# A nanobody against lipoate–protein ligase

How does a binder hold a surface where greasy side chains lie among charged ones and exposed backbone? Covering hydrocarbon is generally favorable, but a polar group stripped of water needs a new partner. This site on lipoate–protein ligase from Candidatus Bathyarchaeota archaeon poses that problem, with an isoleucine-rich loop beside helices and strands bearing acids, amides and arginine.

Target sequence: MCTPIKNGQTDLALSRQRIHTADYKAPGGKLVRVTIIEDSGIIRQAQITGDFFLLPEESLTRLEQSLIGIMITESAVKKVVDDFFTETGAQGLGVTREDFAKAITSVKEPD

Starting nanobody: QVQLVESGGGLVQAGDSLRLSCAASGRTSSINGMGWFRQAPGKERERVASINLIYDITDYADSVKGRFTISRDNAKRTLYLQMNTLKPEDTAVYYCAALVYGEPPYWGQGTQVTVSS

The two are predicted to dock like this:
Amino acid sequence: MCTPIKNGQTDLALSRQRIHTADYKAPGGKLVRVTIIEDSGIIRQAQITGDFFLLPEESLTRLEQSLIGIMITESAVKKVVDDFFTETGAQGLGVTREDFAKAITSVKEPD
Amino acid sequence: QVQLVESGGGLVQAGDSLRLSCAASGRTSSINGMGWFRQAPGKERERVASINLIYDITDYADSVKGRFTISRDNAKRTLYLQMNTLKPEDTAVYYCAALVYGEPPYWGQGTQVTVSS
Repeated sequence: MCTPIKNGQTDLALSRQRIHTADYKAPGGKLVRVTIIEDSGIIRQAQITGDFFLLPEESLTRLEQSLIGIMITESAVKKVVDDFFTETGAQGLGVTREDFAKAITSVKEPD
Repeated sequence: QVQLVESGGGLVQAGDSLRLSCAASGRTSSINGMGWFRQAPGKERERVASINLIYDITDYADSVKGRFTISRDNAKRTLYLQMNTLKPEDTAVYYCAALVYGEPPYWGQGTQVTVSS
């Protein structure tokens, strides 16, 4: 019997989080490393790092935040990434929006 | 702080519809995603439906696709779950969850849905 969850309370004991990490080498040579914490298939946190630049400088955190609440599927990730770049006009140096989408979805692919 | 209050649960017969509501208050502008989860006795909590609030991207568990619809009303800061063609297998406590970047999930208290055959 599961104990009722208290309203407004975070409950780490009921979380079944998984951490996924992948390195993706973009065709242009830049590395994109993605770490995703998911809970029951839903992205809870995302961290994207690598030797690329994304301008303006705060765009990377905004991209990370935009992934929250989606499943790690090619269609969901591609839509978020496309909408993010279209809405913000962010510019990747050495990487494309397709590179980010592929890097993010690659966390589900075992090496 | 984020507070979530579910409502709309109850006892219904197979084939009926119910609409669950989740009213969010507190730091609601910080919420990036929301979802509905459920837990039946003796089973693990499972995702039912989720929505990314930035781009309104939705997703559903296979067991509810075509029967359940997640939606929201930003003006009222309310998340909905329309549940059609209910089955006894849908019997569970349904929880609303809110996802804030950098924080563990926030949960509501849950609302019971019981579907009799």

Every structure and every change in binding described here is computed, and none is measured. Numbering runs sequentially along each chain rather than following an antibody scheme. Each mutant makes a swap in the template, meaning the best design so far, and the CDRs are the nanobody's variable loops.

## The CDRs across the target's helices, loops and strands

What happens with p.Tyr101Leu, in CDR3? The mutant ranks far worse. In the template, the tyrosine lies against the target's Glu64, Gln65 and Ile68 and hydrogen-bonds to Glu64. With leucine, no reliable complex emerges, perhaps because it supplies neither a broad ring nor a polar tip.

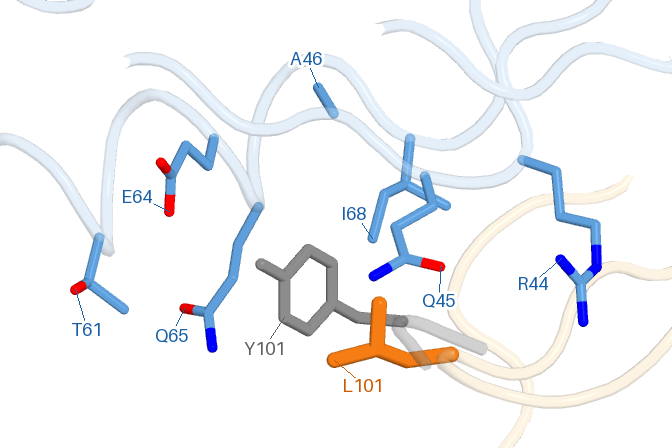
The p.Tyr101Leu swap, with the old side chain in gray, the new one in orange, and target residues including Glu64, Gln65 and Ile68 in blue. Dashes in these pictures mark polar contacts in a single prediction; the description keeps to bonds found in a majority of the models.

How does p.Gly33Val, which adds a side chain to CDR1, fare? It brings a large predicted loss. The glycine only grazes the target's Ile68 and Gly69, and the mutant cannot be placed with confidence. A branched side chain may be too bulky so near that loop.

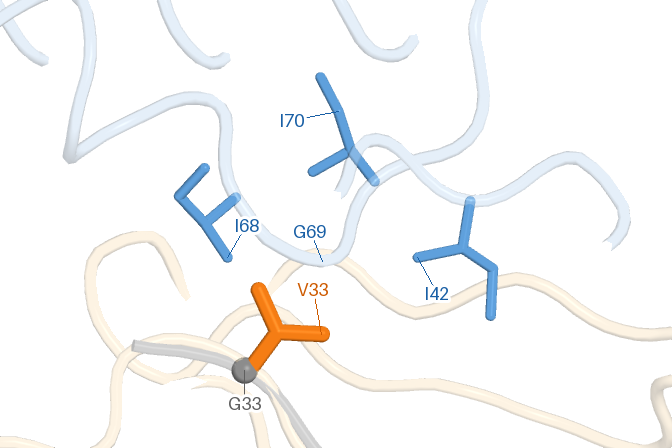
The p.Gly33Val mutant laid onto the template's pose, near target Ile68, Gly69 and Ile70.

And p.Tyr55Leu, in CDR2? This swap is predicted to impair binding severely. The tyrosine rests on the target's Val80, Asp83 and Phe84, with hydrogen bonds to Glu87 and the Phe84 backbone. Leucine leaves the docking uncertain, suggesting that hydrocarbon alone does not satisfy this partly acidic helix.

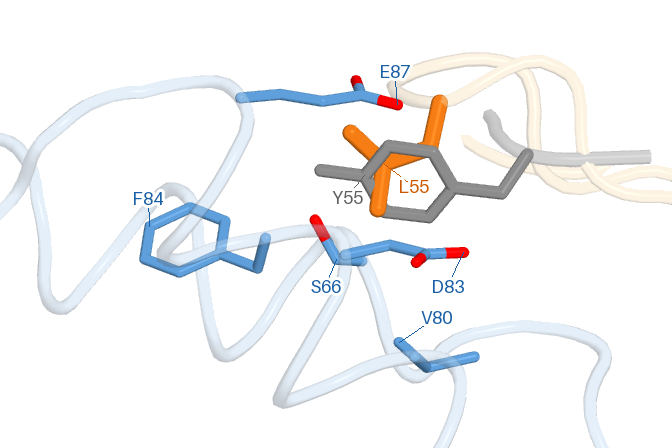
The p.Tyr55Leu swap beside target Val80, Asp83, Phe84 and Glu87.

What does p.Pro105Tyr do, late in CDR3? It ranks worse. Proline sits against the target's Arg44, whereas tyrosine meets the target's Asp39 and Ile42 and hydrogen-bonds to the Asp39 backbone. Meanwhile, binder Phe37 and Ser50 lose target Ile42, and binder Tyr101 loses target Gln65. The new contacts seem not to repay those given up.

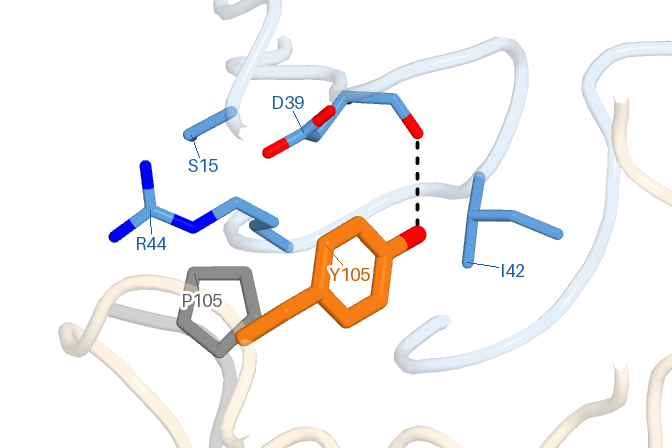
The p.Pro105Tyr swap with target Asp39, Ile42 and Arg44.

What if CDR1 takes on a charge, through p.Gly33Glu? The predicted loss is large. Where glycine skims the target's Ile68 and Gly69, glutamate yields no dependable arrangement. It probably crowds the loop, and those residues offer nothing to balance its charge.

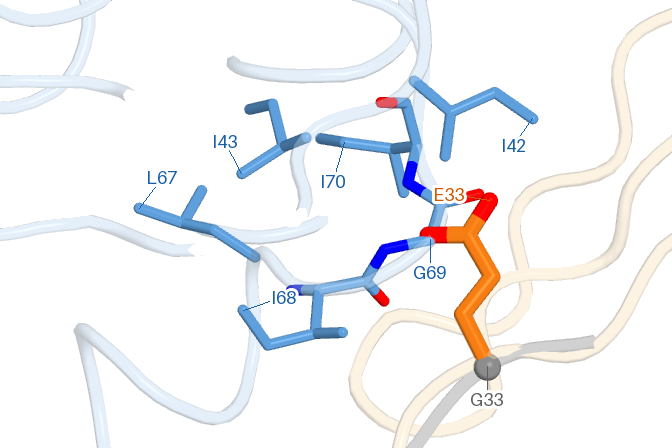
The p.Gly33Glu mutant laid onto the template's pose, near target Ile42, Ile68 and Gly69.

What comes of p.Asn32Leu, next door in CDR1? The mutant ranks worse. Both side chains touch the target's Ile68. Elsewhere, binder Leu99 gains target Ile42, and binder Tyr101 gains a hydrogen bond to the backbone of target Ala46. However, binder Arg45 loses its salt bridge to target Asp39, and binder Ser50 leaves target Ile42. That trade may be unfavorable, though the local contact explains nothing.

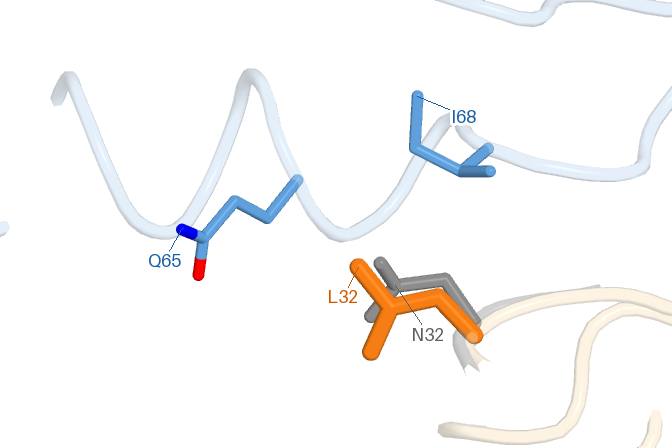
The p.Asn32Leu swap beside target Gln65 and Ile68.

## CDR2 beside the target's Ser66

How does p.Ile54Val, which trims a carbon from CDR2, compare? It is predicted to improve binding, and this mutant becomes the template. Valine leans on the target's Ser66 just as isoleucine does, so the contacts do not explain the gain. A smaller branched residue may simply fit more easily beside the serine.

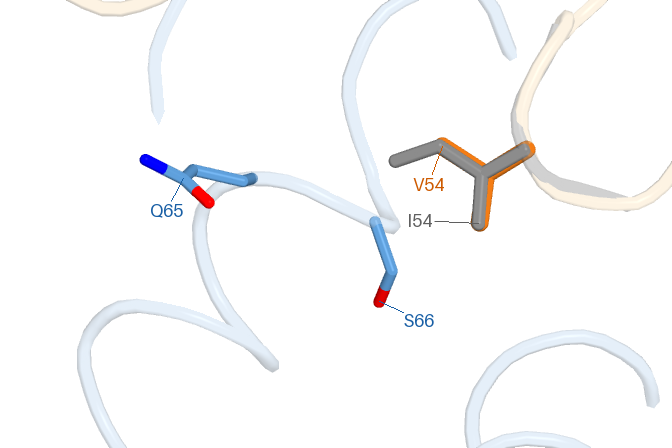
The p.Ile54Val swap beside target Gln65 and Ser66.

What about valine nearby in CDR2, with p.Asn52Val? This one ranks far worse. The asparagine hydrogen-bonds to the backbone of target Ser66 and Ile68 and lies against target Ile70. Valine gives no convincing complex, plausibly because its side chain cannot partner those backbone groups.

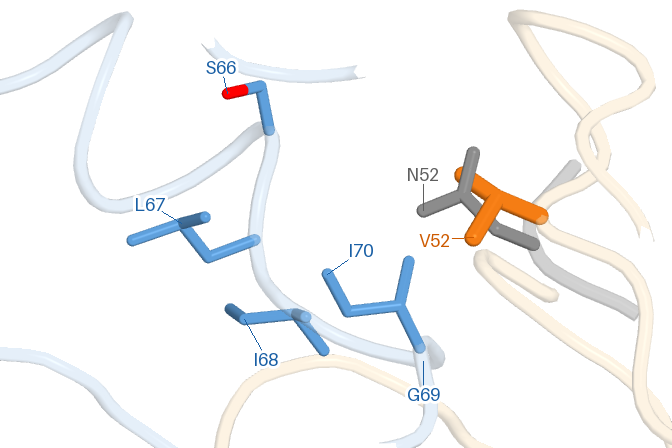
The p.Asn52Val swap with target Ser66, Ile68 and Ile70.

## The CDR3 and CDR1 surfaces

What follows from p.Pro104Ser, in CDR3? The swap is predicted to impair binding greatly. In the current template, the proline contacts the target's Thr10 and Leu12, while the serine mutant has no well-defined placement. Proline restricts the backbone, so replacing it may loosen the loop as well as remove a nonpolar surface.

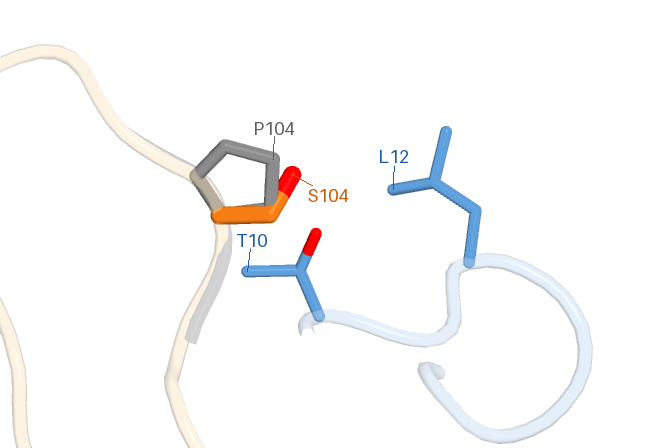
The p.Pro104Ser mutant laid onto the template's pose, near target Thr10 and Leu12.

Where does p.Tyr101Phe, which removes a hydroxyl from CDR3, rank? Far worse than the template. The tyrosine here lies against the target's Thr61, Glu64, Gln65 and Ile68 and hydrogen-bonds to Glu64. Phenylalanine keeps the ring but, like leucine, yields no trustworthy complex. Together, these mutants point to the hydroxyl and its bond to the acid.

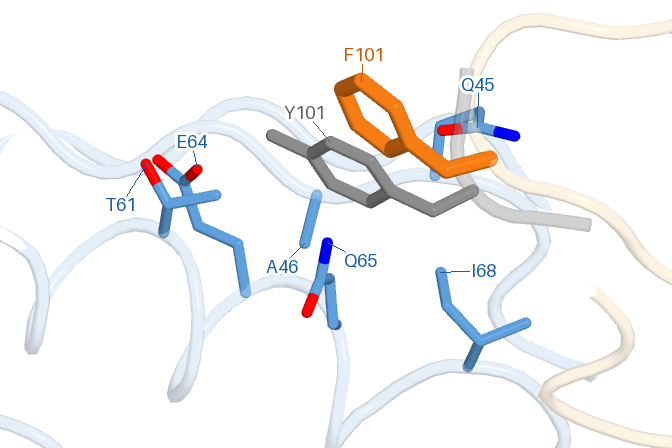
The p.Tyr101Phe mutant laid onto the template's pose, near target Thr61, Glu64, Gln65 and Ile68.

How does CDR1 respond to p.Gly33Pro? The result is a large predicted loss. Glycine's faint contact with target Ile68 and Gly69 gives way to an uncertain docking. Proline adds bulk, removes a backbone NH and constrains the chain, any of which could be responsible.

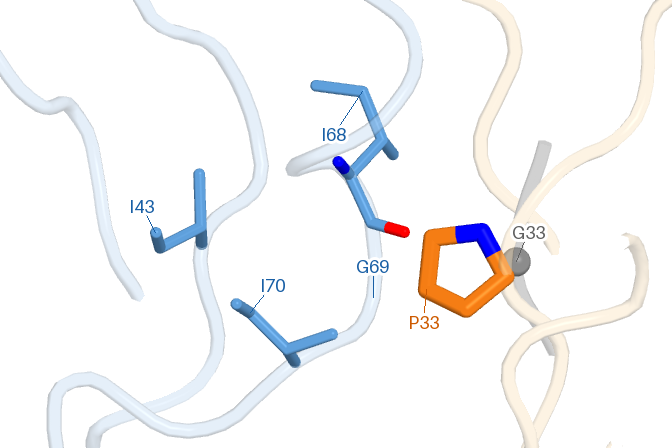
The p.Gly33Pro mutant laid onto the template's pose, near target Ile68, Gly69 and Ile70.

And p.Gly33Ala, at the same position? It ranks better and is carried forward alongside p.Ile54Val. Alanine settles against the target's Ile68, which glycine hardly reaches. The predicted gain comes even though binder Ser50, Ile57 and Pro104 lose touch with target Ile42, Ile70 and Leu12, respectively. The gap apparently has room for a methyl group and little more.

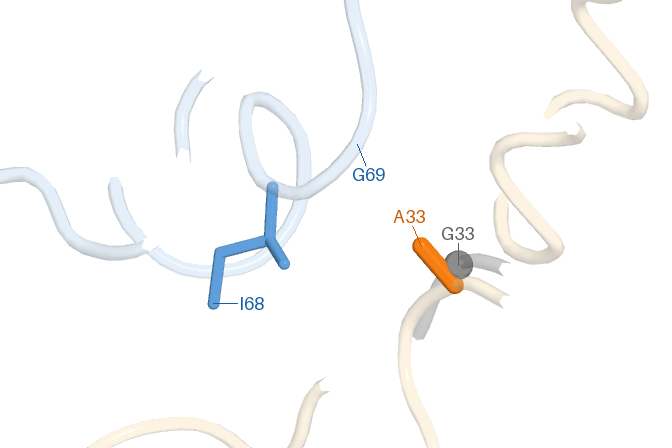
The p.Gly33Ala swap beside target Ile68 and Gly69.

## The polar contacts of CDR2

What does p.Asn52Leu bring to CDR2? A steep predicted loss. The asparagine still bonds to the backbone of target Ser66 and Ile68 and touches target Ile70, whereas the leucine mutant cannot be reliably positioned. Leucine branches as asparagine does, so the missing amide is the likeliest cause, as it is with valine.

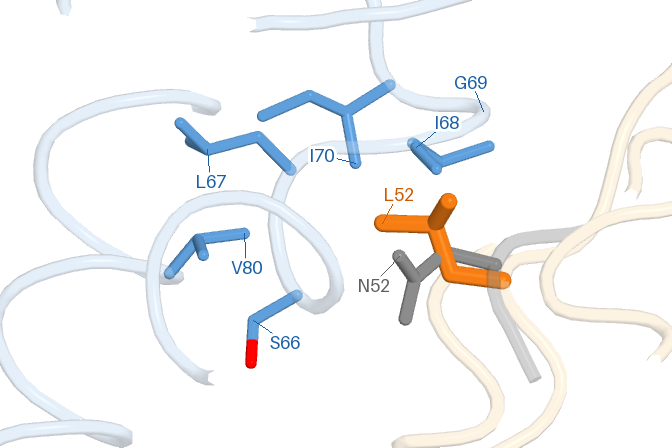
The p.Asn52Leu mutant laid onto the template's pose, near target Ser66, Ile68 and Ile70.

What if a CDR2 side chain goes altogether, as in p.Tyr55Gly? The mutant ranks far worse. In this template, the tyrosine covers the target's Ser66, Val80, Asp83 and Phe84 and keeps its hydrogen bonds to Glu87 and the Phe84 backbone. Glycine leaves the complex unresolved. Read with the leucine result, this suggests a need for tyrosine's reach, ring or hydroxyl, without separating them.

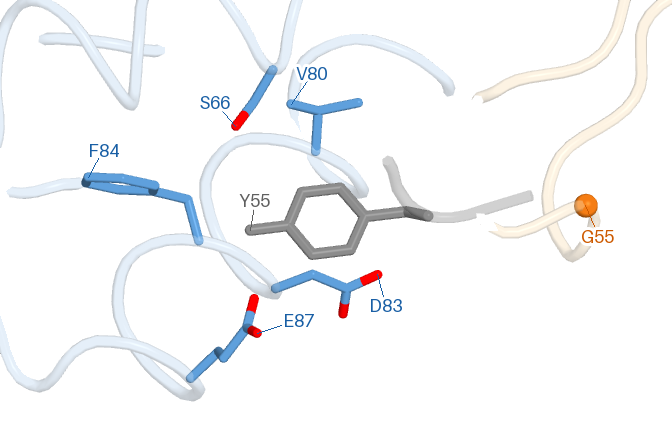
The p.Tyr55Gly mutant laid onto the template's pose, near target Val80, Asp83, Phe84 and Glu87.

## CDR3 along the target's strand

How does p.Leu99Val, which shortens a CDR3 side chain, turn out? It is predicted to impair binding sharply. Leucine spans the target's Arg44 and Ile68, linking strand and loop, and with valine no clear binding mode appears. Shorter and branched closer to the backbone, valine may be unable to bridge them.

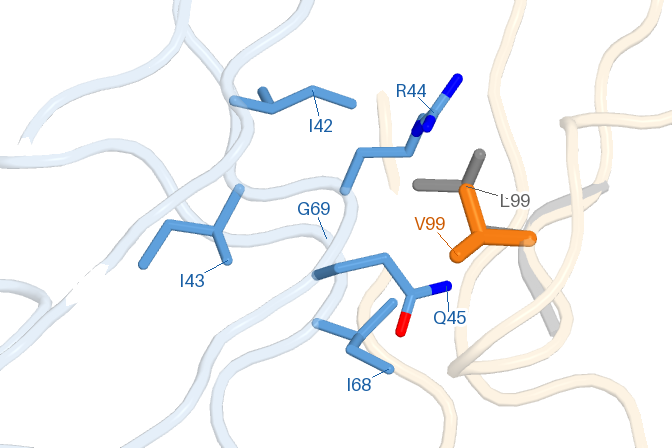
The p.Leu99Val mutant laid onto the template's pose, near target Ile42, Arg44 and Ile68.

And shortening its neighbor, with p.Val100Ala? That is a predicted gain, and the swap joins the template. Both residues hydrogen-bond to the target's Gln45 through their own backbone, so valine's extra carbons appear dispensable. Binder Ile57 also regains target Ile70, although the contacts do not show why a CDR3 swap has that effect.

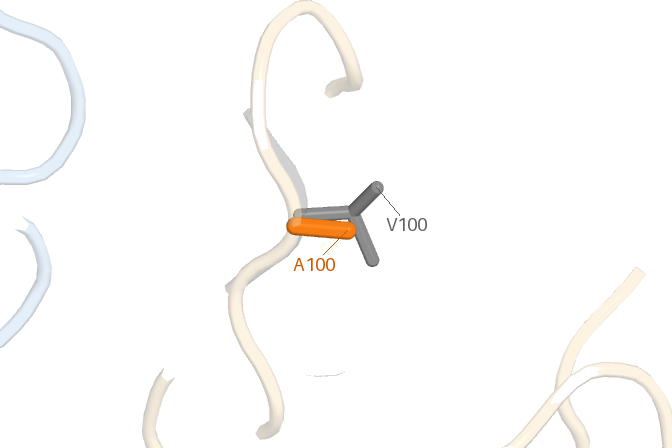
The p.Val100Ala swap, with no target residue close enough to be drawn.

## The whole interface

The best design is p.Gly33Ala+p.Ile54Val+p.Val100Ala. It ranks far better than the starting nanobody, and its interface is predicted with confidence.

Final sequence: QVQLVESGGGLVQAGDSLRLSCAASGRTSSINAMGWFRQAPGKERERVASINLVYDITDYADSVKGRFTISRDNAKRTLYLQMNTLKPEDTAVYYCAALAYGEPPYWGQGTQVTVSS

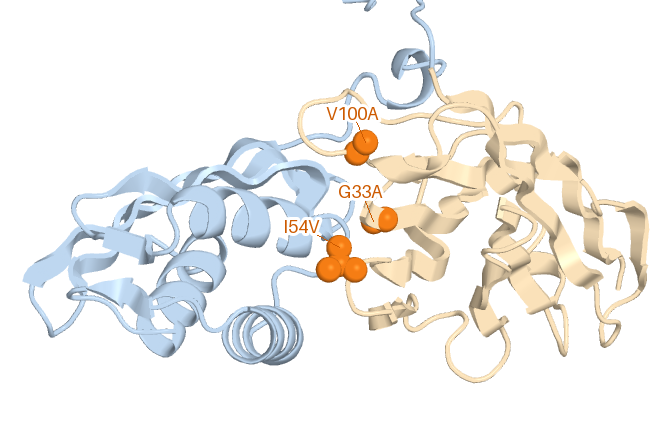
The final complex, with the target in pale blue, the binder in pale orange, and side chains that differ from the start as orange spheres.

What, then, does this target want? The predictions favor nonpolar packing combined with well-placed polar groups. On the binder, that means Tyr101 bonding to target Glu64, Tyr55 lying along the target helix from Val80 to Glu87, and the Asn52 amide meeting the backbone of target Ser66 and Ile68. Binder Leu99 bridges target Arg44 and Ile68, while the CDR3 backbone engages target Gln45. Framework Glu44 and Arg45 add salt bridges to target Arg16 and Asp39, though no swap tests them directly.

Around these contacts, the predictions favor modest side chains on the binder: alanine at 33 and 100, valine at 54, asparagine kept at 32, and prolines kept at 104 and 105. They argue against valine, glutamate or proline at 33, against shortening Leu99, and against replacing Asn52, Tyr55 or Tyr101 with side chains that cannot hydrogen-bond.